# A nanobody against a NarL/FixJ-family DNA-binding domain

The target is a DNA-binding response regulator of the NarL/FixJ family from Nocardioides; the sequence may be only one domain of it. Proteins of this family typically grip DNA through a helix-turn-helix.

Target sequence: MATATIPAQPIQLTRTPEPATVPGRREVKLTPREADVLTLLAMGRSNAEIAEELFVSICTVKSHVRRLLTKMNRRDRLQLVVTAYTSGFMGERAVAPRPQHACHCAA

The binder is a nanobody, numbered here sequentially along its chain.

Starting nanobody: QVQLQESGGGLVQPGGSLRLSCAASGSTSNFHRMGWYRQAPGKQRELVAAIYLFGSTNYADSVKGRFTISRDNAKNTVYLQMNSLKPEDTAVYYCTARDAYTGRTYWGQGTQVTVSS

The two are predicted to dock like this:
């Protein structure tokens, strides 16, 4: 019954040396670059925008997203965003994602 | 509101070292990206180094192994340690800070670095 009722285990994301551990949660350790990608992804940035922000190719960003999907055992990008907020990864700066137009639209 | 205050520029001989500092004020949160650009006379402004909130970094190929970027999130400050300086490093160095929530990039006024005998 456990495999039928929980398609993905709750996870605890670790981006510091002292992760918070919750009983029944699987610990997932992120590299600094993976954490930066997840942050931008959770703020609603596209792969192209993340590539520009990090000064890397879009192919590199896609590789990081693929690694995130695997590490976090999630099926798609939306699930990564949800997990970033529900796990507490976004922390005290976890404000509702700002409209992307406010970031890219002149005035 | 947000102001970037650069320091540490100057004149230095080839092979010498300088450390640039840039403190950001007027912000209630840490910037996702802080970094340094430079512009030499007659050239386009170029990225020198960037550092992200969780410590990942990027460097221009021309400075890899000689420059080290670091940040102190508690002080909202970014540093650039510049070693083994060459005449081609002569430029105005600009501090930058980027707020990922708004997409806004802030720039300092620039500090002159001159590497000359």

The site on the target is a patch of helices and loops with mixed character. Arg15, Arg33 and Arg45 bring positive charge, Asp36, Glu52 and Glu53 bring negative charge, and Leu40, Met43, Leu54, Phe55 and Phe89 offer greasy surface. The nanobody meets it with all three of its binding loops (CDR1, CDR2 and CDR3), and framework Leu47 rests against the target's Phe55. Structures and outcomes alike are computed: they are what a structure prediction model expects, and real binding may differ.

## 1. Tyrosine 52 to alanine, threonine 57 to aspartate, asparagine 58 to aspartate

All three swaps sit in CDR2. Tyr52 lies against the target's Asp36, Glu53 and Leu54, and its side chain hydrogen-bonds to the backbone of Glu53. Thr57 uses its own backbone to hydrogen-bond with the target's Arg33. The side chain of Asn58 bonds with that same arginine and with the backbone of Leu54.

This variant is predicted to bind more weakly, and the starting design stays the best design so far. The model finds no placement it trusts, so there are no new contacts to read. Losing the large tyrosine ring probably hurts, but the three swaps cannot be separated.

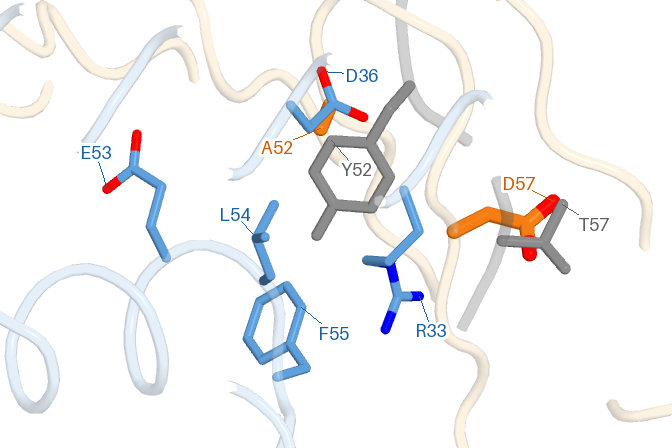
Tyrosine 52 to alanine and threonine 57 to aspartate, with the old side chains in gray, the new ones in orange and the target's Arg33, Asp36, Glu53, Leu54 and Phe55 in blue. In every panel, a dashed line is a polar contact in that particular model; only those that persist from model to model count as bonds in the text.

## 2. Phenylalanine 54 to histidine, asparagine 58 to glutamate, glycine 103 to phenylalanine

Phe54, in CDR2, packs against the target's Arg15, Ala35, Asp36 and Phe89. Asn58 holds the target's Arg33 and the backbone of Leu54. Gly103, in CDR3, makes only slight contact with the target's Arg45.

The variant ranks far worse and is not kept. Its modelled pose is too uncertain to show what replaces the old contacts. Glutamate is longer than asparagine and carries a charge, which may disturb a snug spot, yet the blame could lie with any of the three swaps.

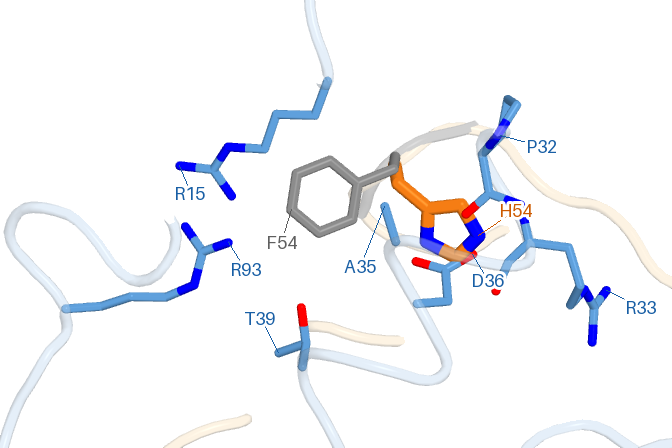
Phenylalanine 54 to histidine, laid onto the earlier design's pose, with the target's Arg15, Pro32, Arg33, Ala35, Asp36, Thr39 and Arg93.

## 3. Histidine 32 to serine, arginine 33 to leucine, phenylalanine 54 to histidine

Two swaps are in CDR1 and one is in CDR2. His32 packs on the target's Leu40. The binder's Arg33 bonds through its side chain to the backbone of Glu53 and lies on Phe55. Phe54 covers the target's Arg15, Ala35, Asp36 and Phe89.

Computed binding goes up, and all three swaps are carried forward. Ser32 now hydrogen-bonds with the target's Glu53, while Leu33 only grazes that residue. His54 keeps the packing of Phe54 and adds hydrogen bonds with Arg15 and Thr39, plus one from its backbone to Asp36. The backbone of the binder's Leu53 also bonds with Asp36. In exchange, Ala50 loses its packing on Phe55, and Tyr101 its bond to the backbone of the target's Arg93. A plausible reason is that histidine is both aromatic and polar, which suits a mixed surface, though the gain belongs to the set.

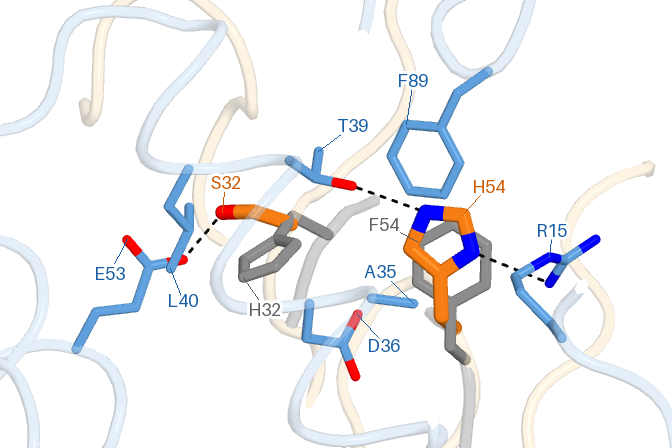
Phenylalanine 54 to histidine and histidine 32 to serine, with the target's Arg15, Ala35, Asp36, Thr39, Leu40, Glu53 and Phe89.

## 4. Tyrosine 52 to tryptophan

Tyr52 still packs on the target's Asp36, Glu53 and Leu54 and bonds to the backbone of Glu53. This swap keeps an aromatic side chain but makes it larger and removes the hydroxyl.

It is predicted to be strongly deleterious, so tyrosine stays. No reliable pose emerges for Trp52. The likely trouble is the extra bulk, the missing hydroxyl, or both.

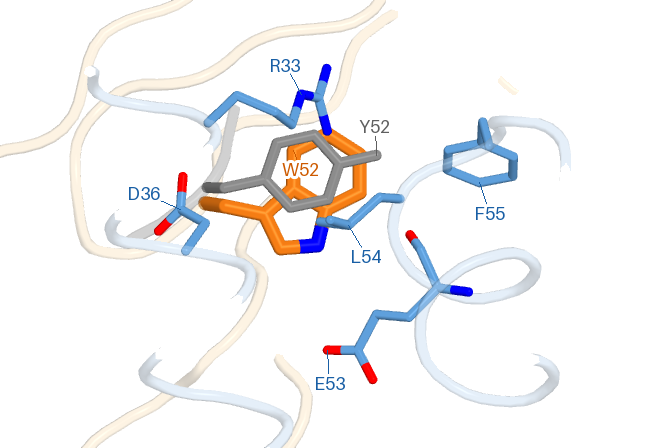
Tyrosine 52 to tryptophan, with the target's Arg33, Asp36, Glu53, Leu54 and Phe55.

## 5. Leucine 53 to phenylalanine

Leu53, in CDR2, touches the target through its backbone, which hydrogen-bonds with Asp36. Phenylalanine brings a wider, aromatic side chain to the same place.

The modelled interaction gets much weaker, and leucine is retained. The model cannot place this variant with confidence. Since the recorded bond comes from the backbone, the contacts alone don't explain the size of the drop; the bulk of the ring may shift the loop.

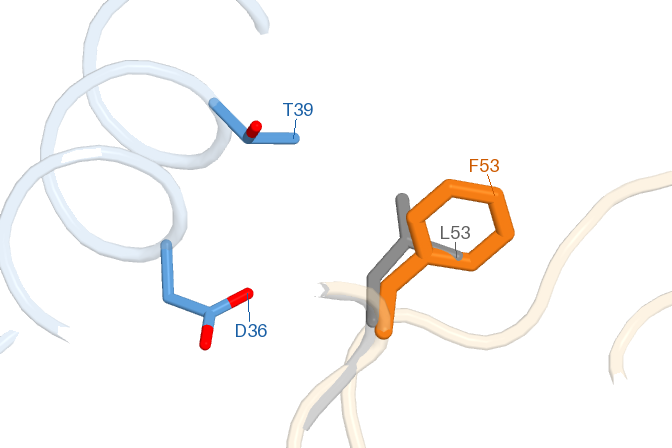
Leucine 53 to phenylalanine, laid onto the earlier design's pose, with the target's Asp36 and Thr39.

## 6. Serine 56 to aspartate

Ser56, in CDR2, is a small residue with many contacts. It packs on the target's Pro32 and Arg33, hydrogen-bonds with Arg33 and Asp36, and adds a backbone bond to Asp36.

With aspartate here, the variant ranks far worse, and serine remains. The predicted pose is not dependable. Aspartate could attract the target's Arg33, but it also sets a negative charge near Asp36, and that repulsion is a likely cost.

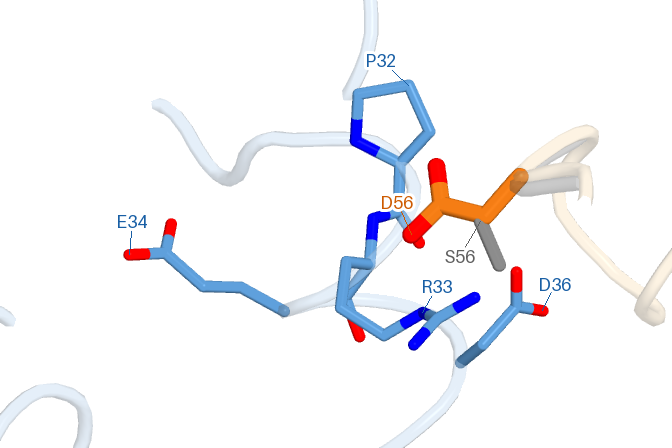
Serine 56 to aspartate, laid onto the earlier design's pose, with the target's Pro32, Arg33, Glu34 and Asp36.

## 7. Leucine 53 to valine, threonine 57 to serine, tyrosine 101 to serine

Leu53 gives its backbone bond to the target's Asp36. In the best design so far, Thr57 has only a light touch on the target's Arg33, and Tyr101, in CDR3, brushes Met43, Arg45 and Val95. Every swap here makes a side chain smaller.

Computed binding goes down sharply, and none of the three is kept. The model offers no trustworthy contacts for the new residues. Lost side-chain bulk, above all the tyrosine ring, is a reasonable suspect, but nothing here isolates it.

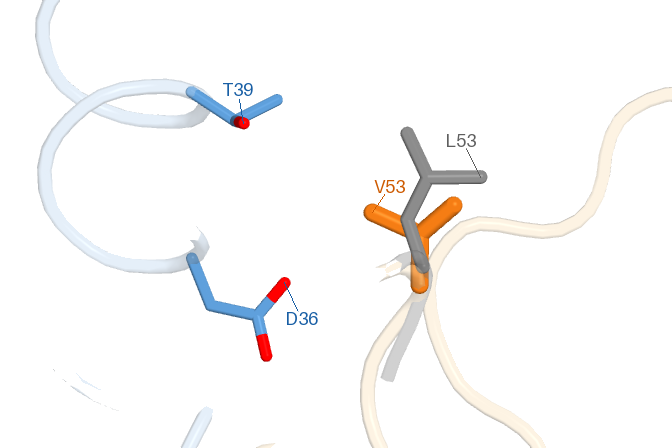
Leucine 53 to valine, with the target's Asp36 and Thr39.

## 8. Asparagine 58 to glutamine

The side chain of Asn58 hydrogen-bonds with the target's Arg33 and with the backbone of Leu54. Glutamine has the same amide group on a chain one carbon longer.

This variant is predicted to bind far more weakly, so asparagine stays. How Gln58 would sit remains unresolved. Because the chemistry is nearly unchanged, the added length is the likely problem.

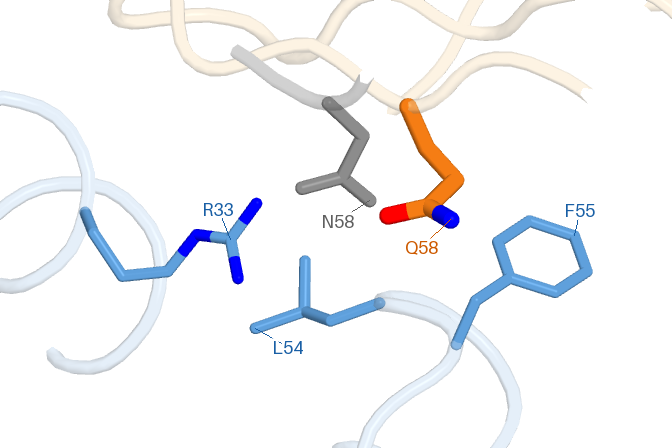
Asparagine 58 to glutamine, with the target's Arg33, Leu54 and Phe55.

## 9. Arginine 98 to histidine

Arg98, in CDR3, packs on the target's Glu53 and forms a salt bridge with it. Histidine is shorter and is mostly uncharged at neutral pH.

The swap is predicted to be highly deleterious, and arginine is kept. No firm pose is available for His98. The probable reason is a weakened or lost charge pairing with the acidic target residue.

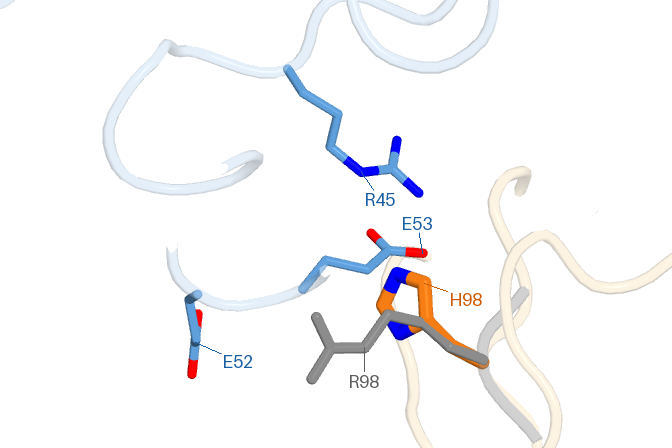
Arginine 98 to histidine, laid onto the earlier design's pose, with the target's Arg45, Glu52 and Glu53.

## 10. Leucine 33 to arginine

Leu33, in CDR1, arrived with the third variant and makes only marginal contact with the target's Glu53. This swap brings back the arginine of the starting design, now alongside Ser32 and His54.

The variant ranks better and becomes the best design so far, so Arg33 is carried forward. Its side chain again bonds to the backbone of the target's Glu53 and packs on Phe55. Elsewhere, the binder's Arg98 gains a salt bridge with the target's Glu52. A long, positively charged side chain plausibly suits this acidic neighborhood better than leucine.

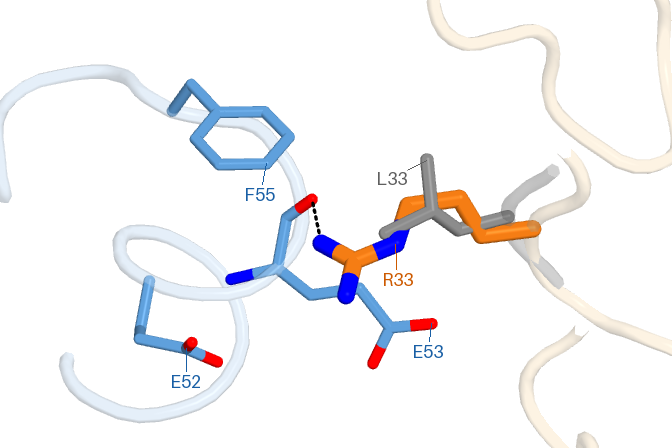
Leucine 33 to arginine, with the target's Glu52, Glu53 and Phe55.

## 11. Serine 56 to glutamate

Ser56 keeps its full set of contacts: packing on the target's Pro32 and Arg33, hydrogen bonds with Arg33 and Asp36, and a backbone bond to Asp36. Glutamate is both longer and negatively charged.

The modelled interaction gets far weaker, and serine stays in place. Again the model commits to no clear arrangement. Added size and a negative charge close to the target's Asp36 are the likely causes.

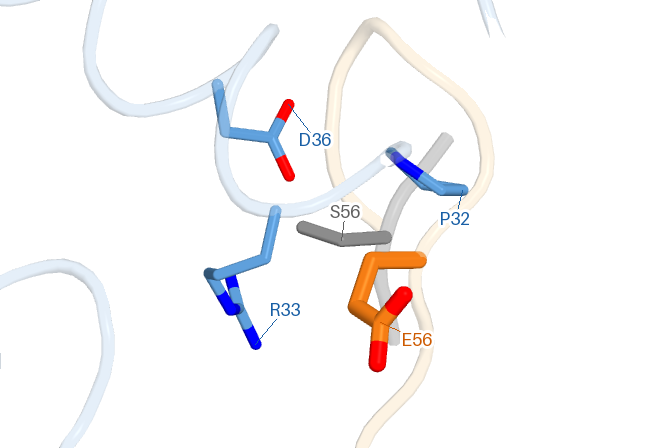
Serine 56 to glutamate, with the target's Pro32, Arg33 and Asp36.

## 12. Alanine 100 to aspartate

Ala100, in CDR3, contributes a backbone hydrogen bond to the target's Arg45, and its small side chain adds little.

Aspartate is predicted to be deleterious here, and alanine is retained. Asp100 is modelled clearly: it packs on the target's Met43, keeps the backbone bond to Arg45 and gains a salt bridge with Arg93. The contact list looks richer, so it does not explain the result. One possibility is the cost of placing a charge beside greasy Met43.

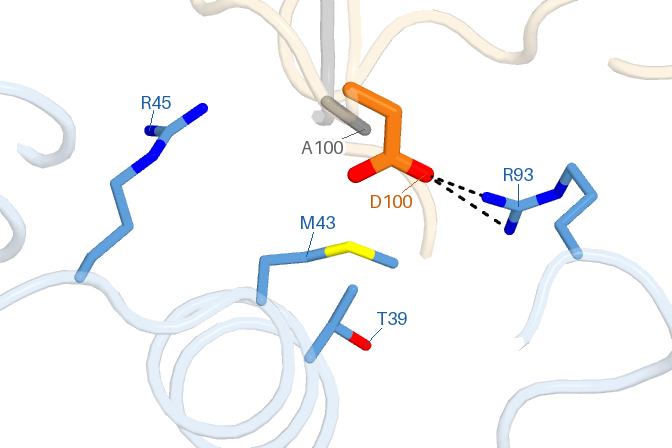
Alanine 100 to aspartate, with the target's Thr39, Met43, Arg45 and Arg93.

## 13. Serine 56 to threonine

Ser56 packs on the target's Pro32 and Arg33 and bonds with Arg33 and Asp36. Threonine keeps the hydroxyl and adds one methyl group.

Even so, the variant ranks far worse and is dropped. Thr56 still bonds with Asp36 through both side chain and backbone, packs on Arg33, and reaches the backbones of Pro32 and Arg33. Around it, though, Thr57 loses its backbone bond to the target's Arg33, and Asn58 loses its own bond with that arginine. The extra methyl probably crowds a tight spot and disturbs its neighbors.

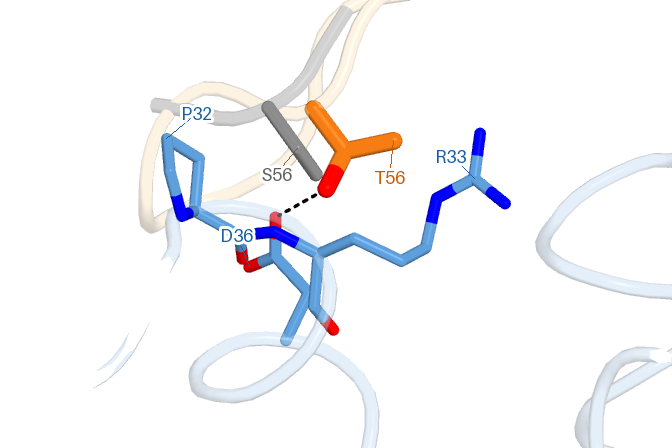
Serine 56 to threonine, with the target's Pro32, Arg33 and Asp36.

## 14. Tyrosine 52 to histidine

Tyr52 packs on the target's Asp36, Glu53 and Leu54, with a side-chain bond to the backbone of Glu53. Histidine is a smaller aromatic residue without the hydroxyl.

Predicted binding is weaker, and tyrosine remains. His52 keeps the packing on all three residues but not the hydrogen bond, while Asn58 newly packs on the target's Phe55. The lost bond is the simplest explanation.

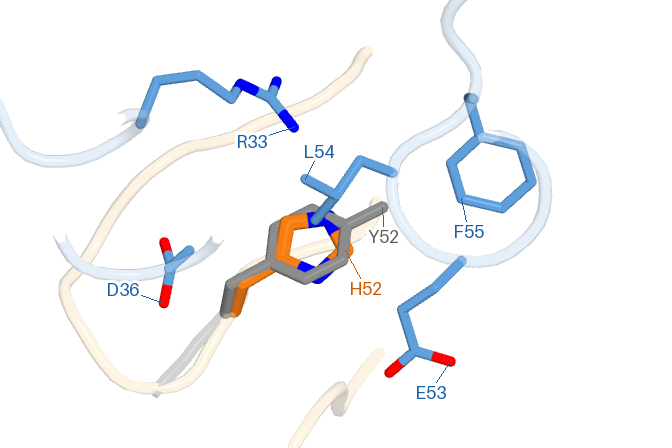
Tyrosine 52 to histidine, with the target's Arg33, Asp36, Glu53, Leu54 and Phe55.

## 15. Leucine 53 to lysine, glycine 55 to proline, alanine 100 to valine

Leu53 and Ala100 each supply a backbone hydrogen bond, to the target's Asp36 and Arg45 respectively. Gly55, in CDR2, lightly touches the target's Pro32 and Asp36.

The combination ranks worse, and none of it is carried forward. Lys53 and Val100 preserve those backbone bonds, and Pro55 keeps the same faint contacts. The contacts therefore leave the drop unexplained, and no single swap can be blamed.

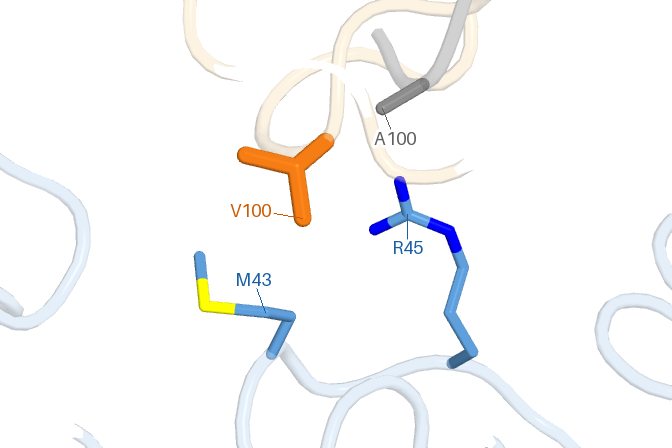
Alanine 100 to valine, with the target's Met43 and Arg45.

## 16. Alanine 100 to leucine

Ala100 still offers mainly its backbone bond to the target's Arg45. Leucine adds a larger, greasy side chain.

This swap is predicted to be beneficial; it is carried forward in the new best design so far. Leu100 keeps the bond to Arg45 and now packs on the target's Met43. Covering one hydrophobic side chain with another is the likely source of the gain.

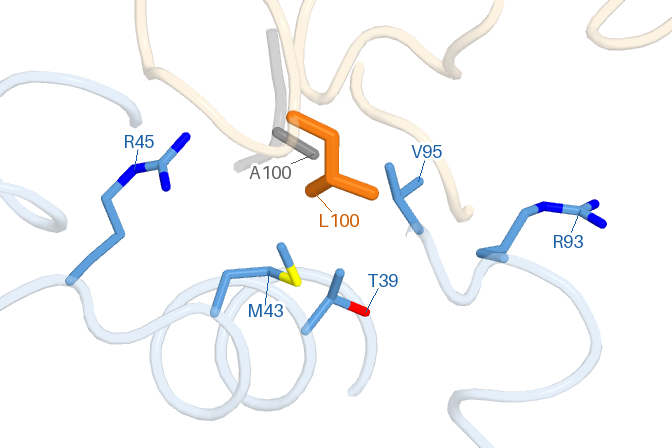
Alanine 100 to leucine, with the target's Thr39, Met43, Arg45, Arg93 and Val95.

## 17. Tyrosine 52 to glutamate

Tyr52 has the same role as before, packing on the target's Asp36, Glu53 and Leu54 and bonding to the backbone of Glu53. Glutamate replaces the ring with a flexible, negatively charged chain.

The variant is predicted to bind more weakly and is not kept. The new side chain still packs on those residues, but its charge sits close to the like charges of Asp36 and Glu53. The binder's Arg33 gains a salt bridge with the target's Glu52 and further bonds to Glu52 and Glu53. Meanwhile Ser56 loses its packing on Pro32, and Thr57 and Asn58 lose their bonds with the target's Arg33. Charge repulsion is the probable cause.

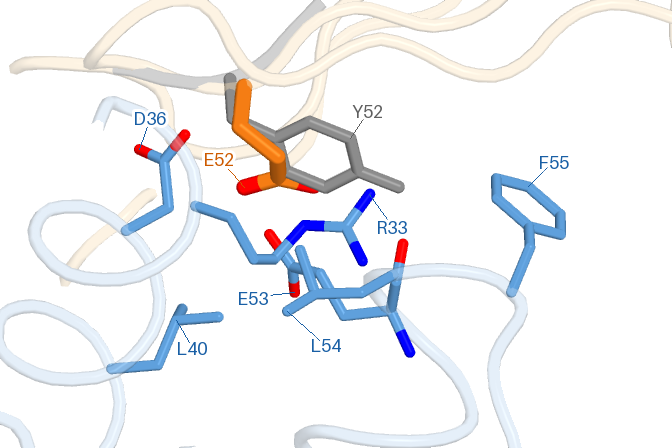
Tyrosine 52 to glutamate, with the target's Arg33, Asp36, Leu40, Glu53, Leu54 and Phe55.

## The overall best design

The best design overall is the variant with leucine at position 100. It differs from the start by three swaps: histidine 32 to serine, phenylalanine 54 to histidine and alanine 100 to leucine. It ranks far better than the start, and its modelled interface is confident.

Final nanobody: QVQLQESGGGLVQPGGSLRLSCAASGSTSNFSRMGWYRQAPGKQRELVAAIYLHGSTNYADSVKGRFTISRDNAKNTVYLQMNSLKPEDTAVYYCTARDLYTGRTYWGQGTQVTVSS

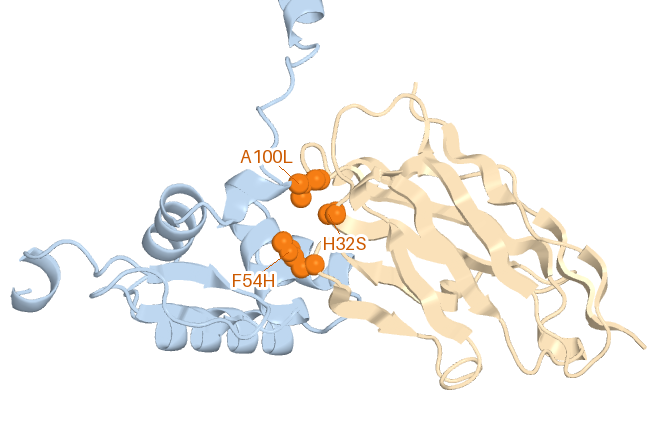
The whole final complex, with the target in pale blue, the binder in pale orange and the side chains that differ from the start as orange spheres.

## What this target wants from a binder

The predictions favor a CDR2 that fits closely and carries little negative charge. Position 52 wants tyrosine, for its ring and its bond to the backbone of the target's Glu53: tryptophan, histidine and glutamate each lose alone, and alanine loses within a set. Position 56 wants serine, small and uncharged, since aspartate, glutamate and even threonine all rank far worse. Position 58 wants asparagine; glutamine loses alone, while aspartate and glutamate lose only in company. Leucine is the safest choice at 53, with phenylalanine clearly unfavorable and valine and lysine untested on their own.

Toward the target's Glu52 and Glu53, the predictions favor long, positively charged side chains. Arginine beats leucine at 33 and histidine at 98. At position 100, a greasy side chain that reaches Met43 helps: leucine improves on alanine, aspartate does not, and valine appears only in a losing set.

Some lessons stay open. Serine 32 and histidine 54 belong to a set that ranks better, but neither is tested alone, and histidine 54 also appears in a set that ranks far worse. Changes at 55, 57, 101 and 103 occur only in losing combinations, so their own effects are unknown. What to avoid is clearer: acidic residues near the target's Asp36 and Glu53, and added bulk at the snug positions of CDR2. A longer list of contacts is not enough by itself, as aspartate 100 shows.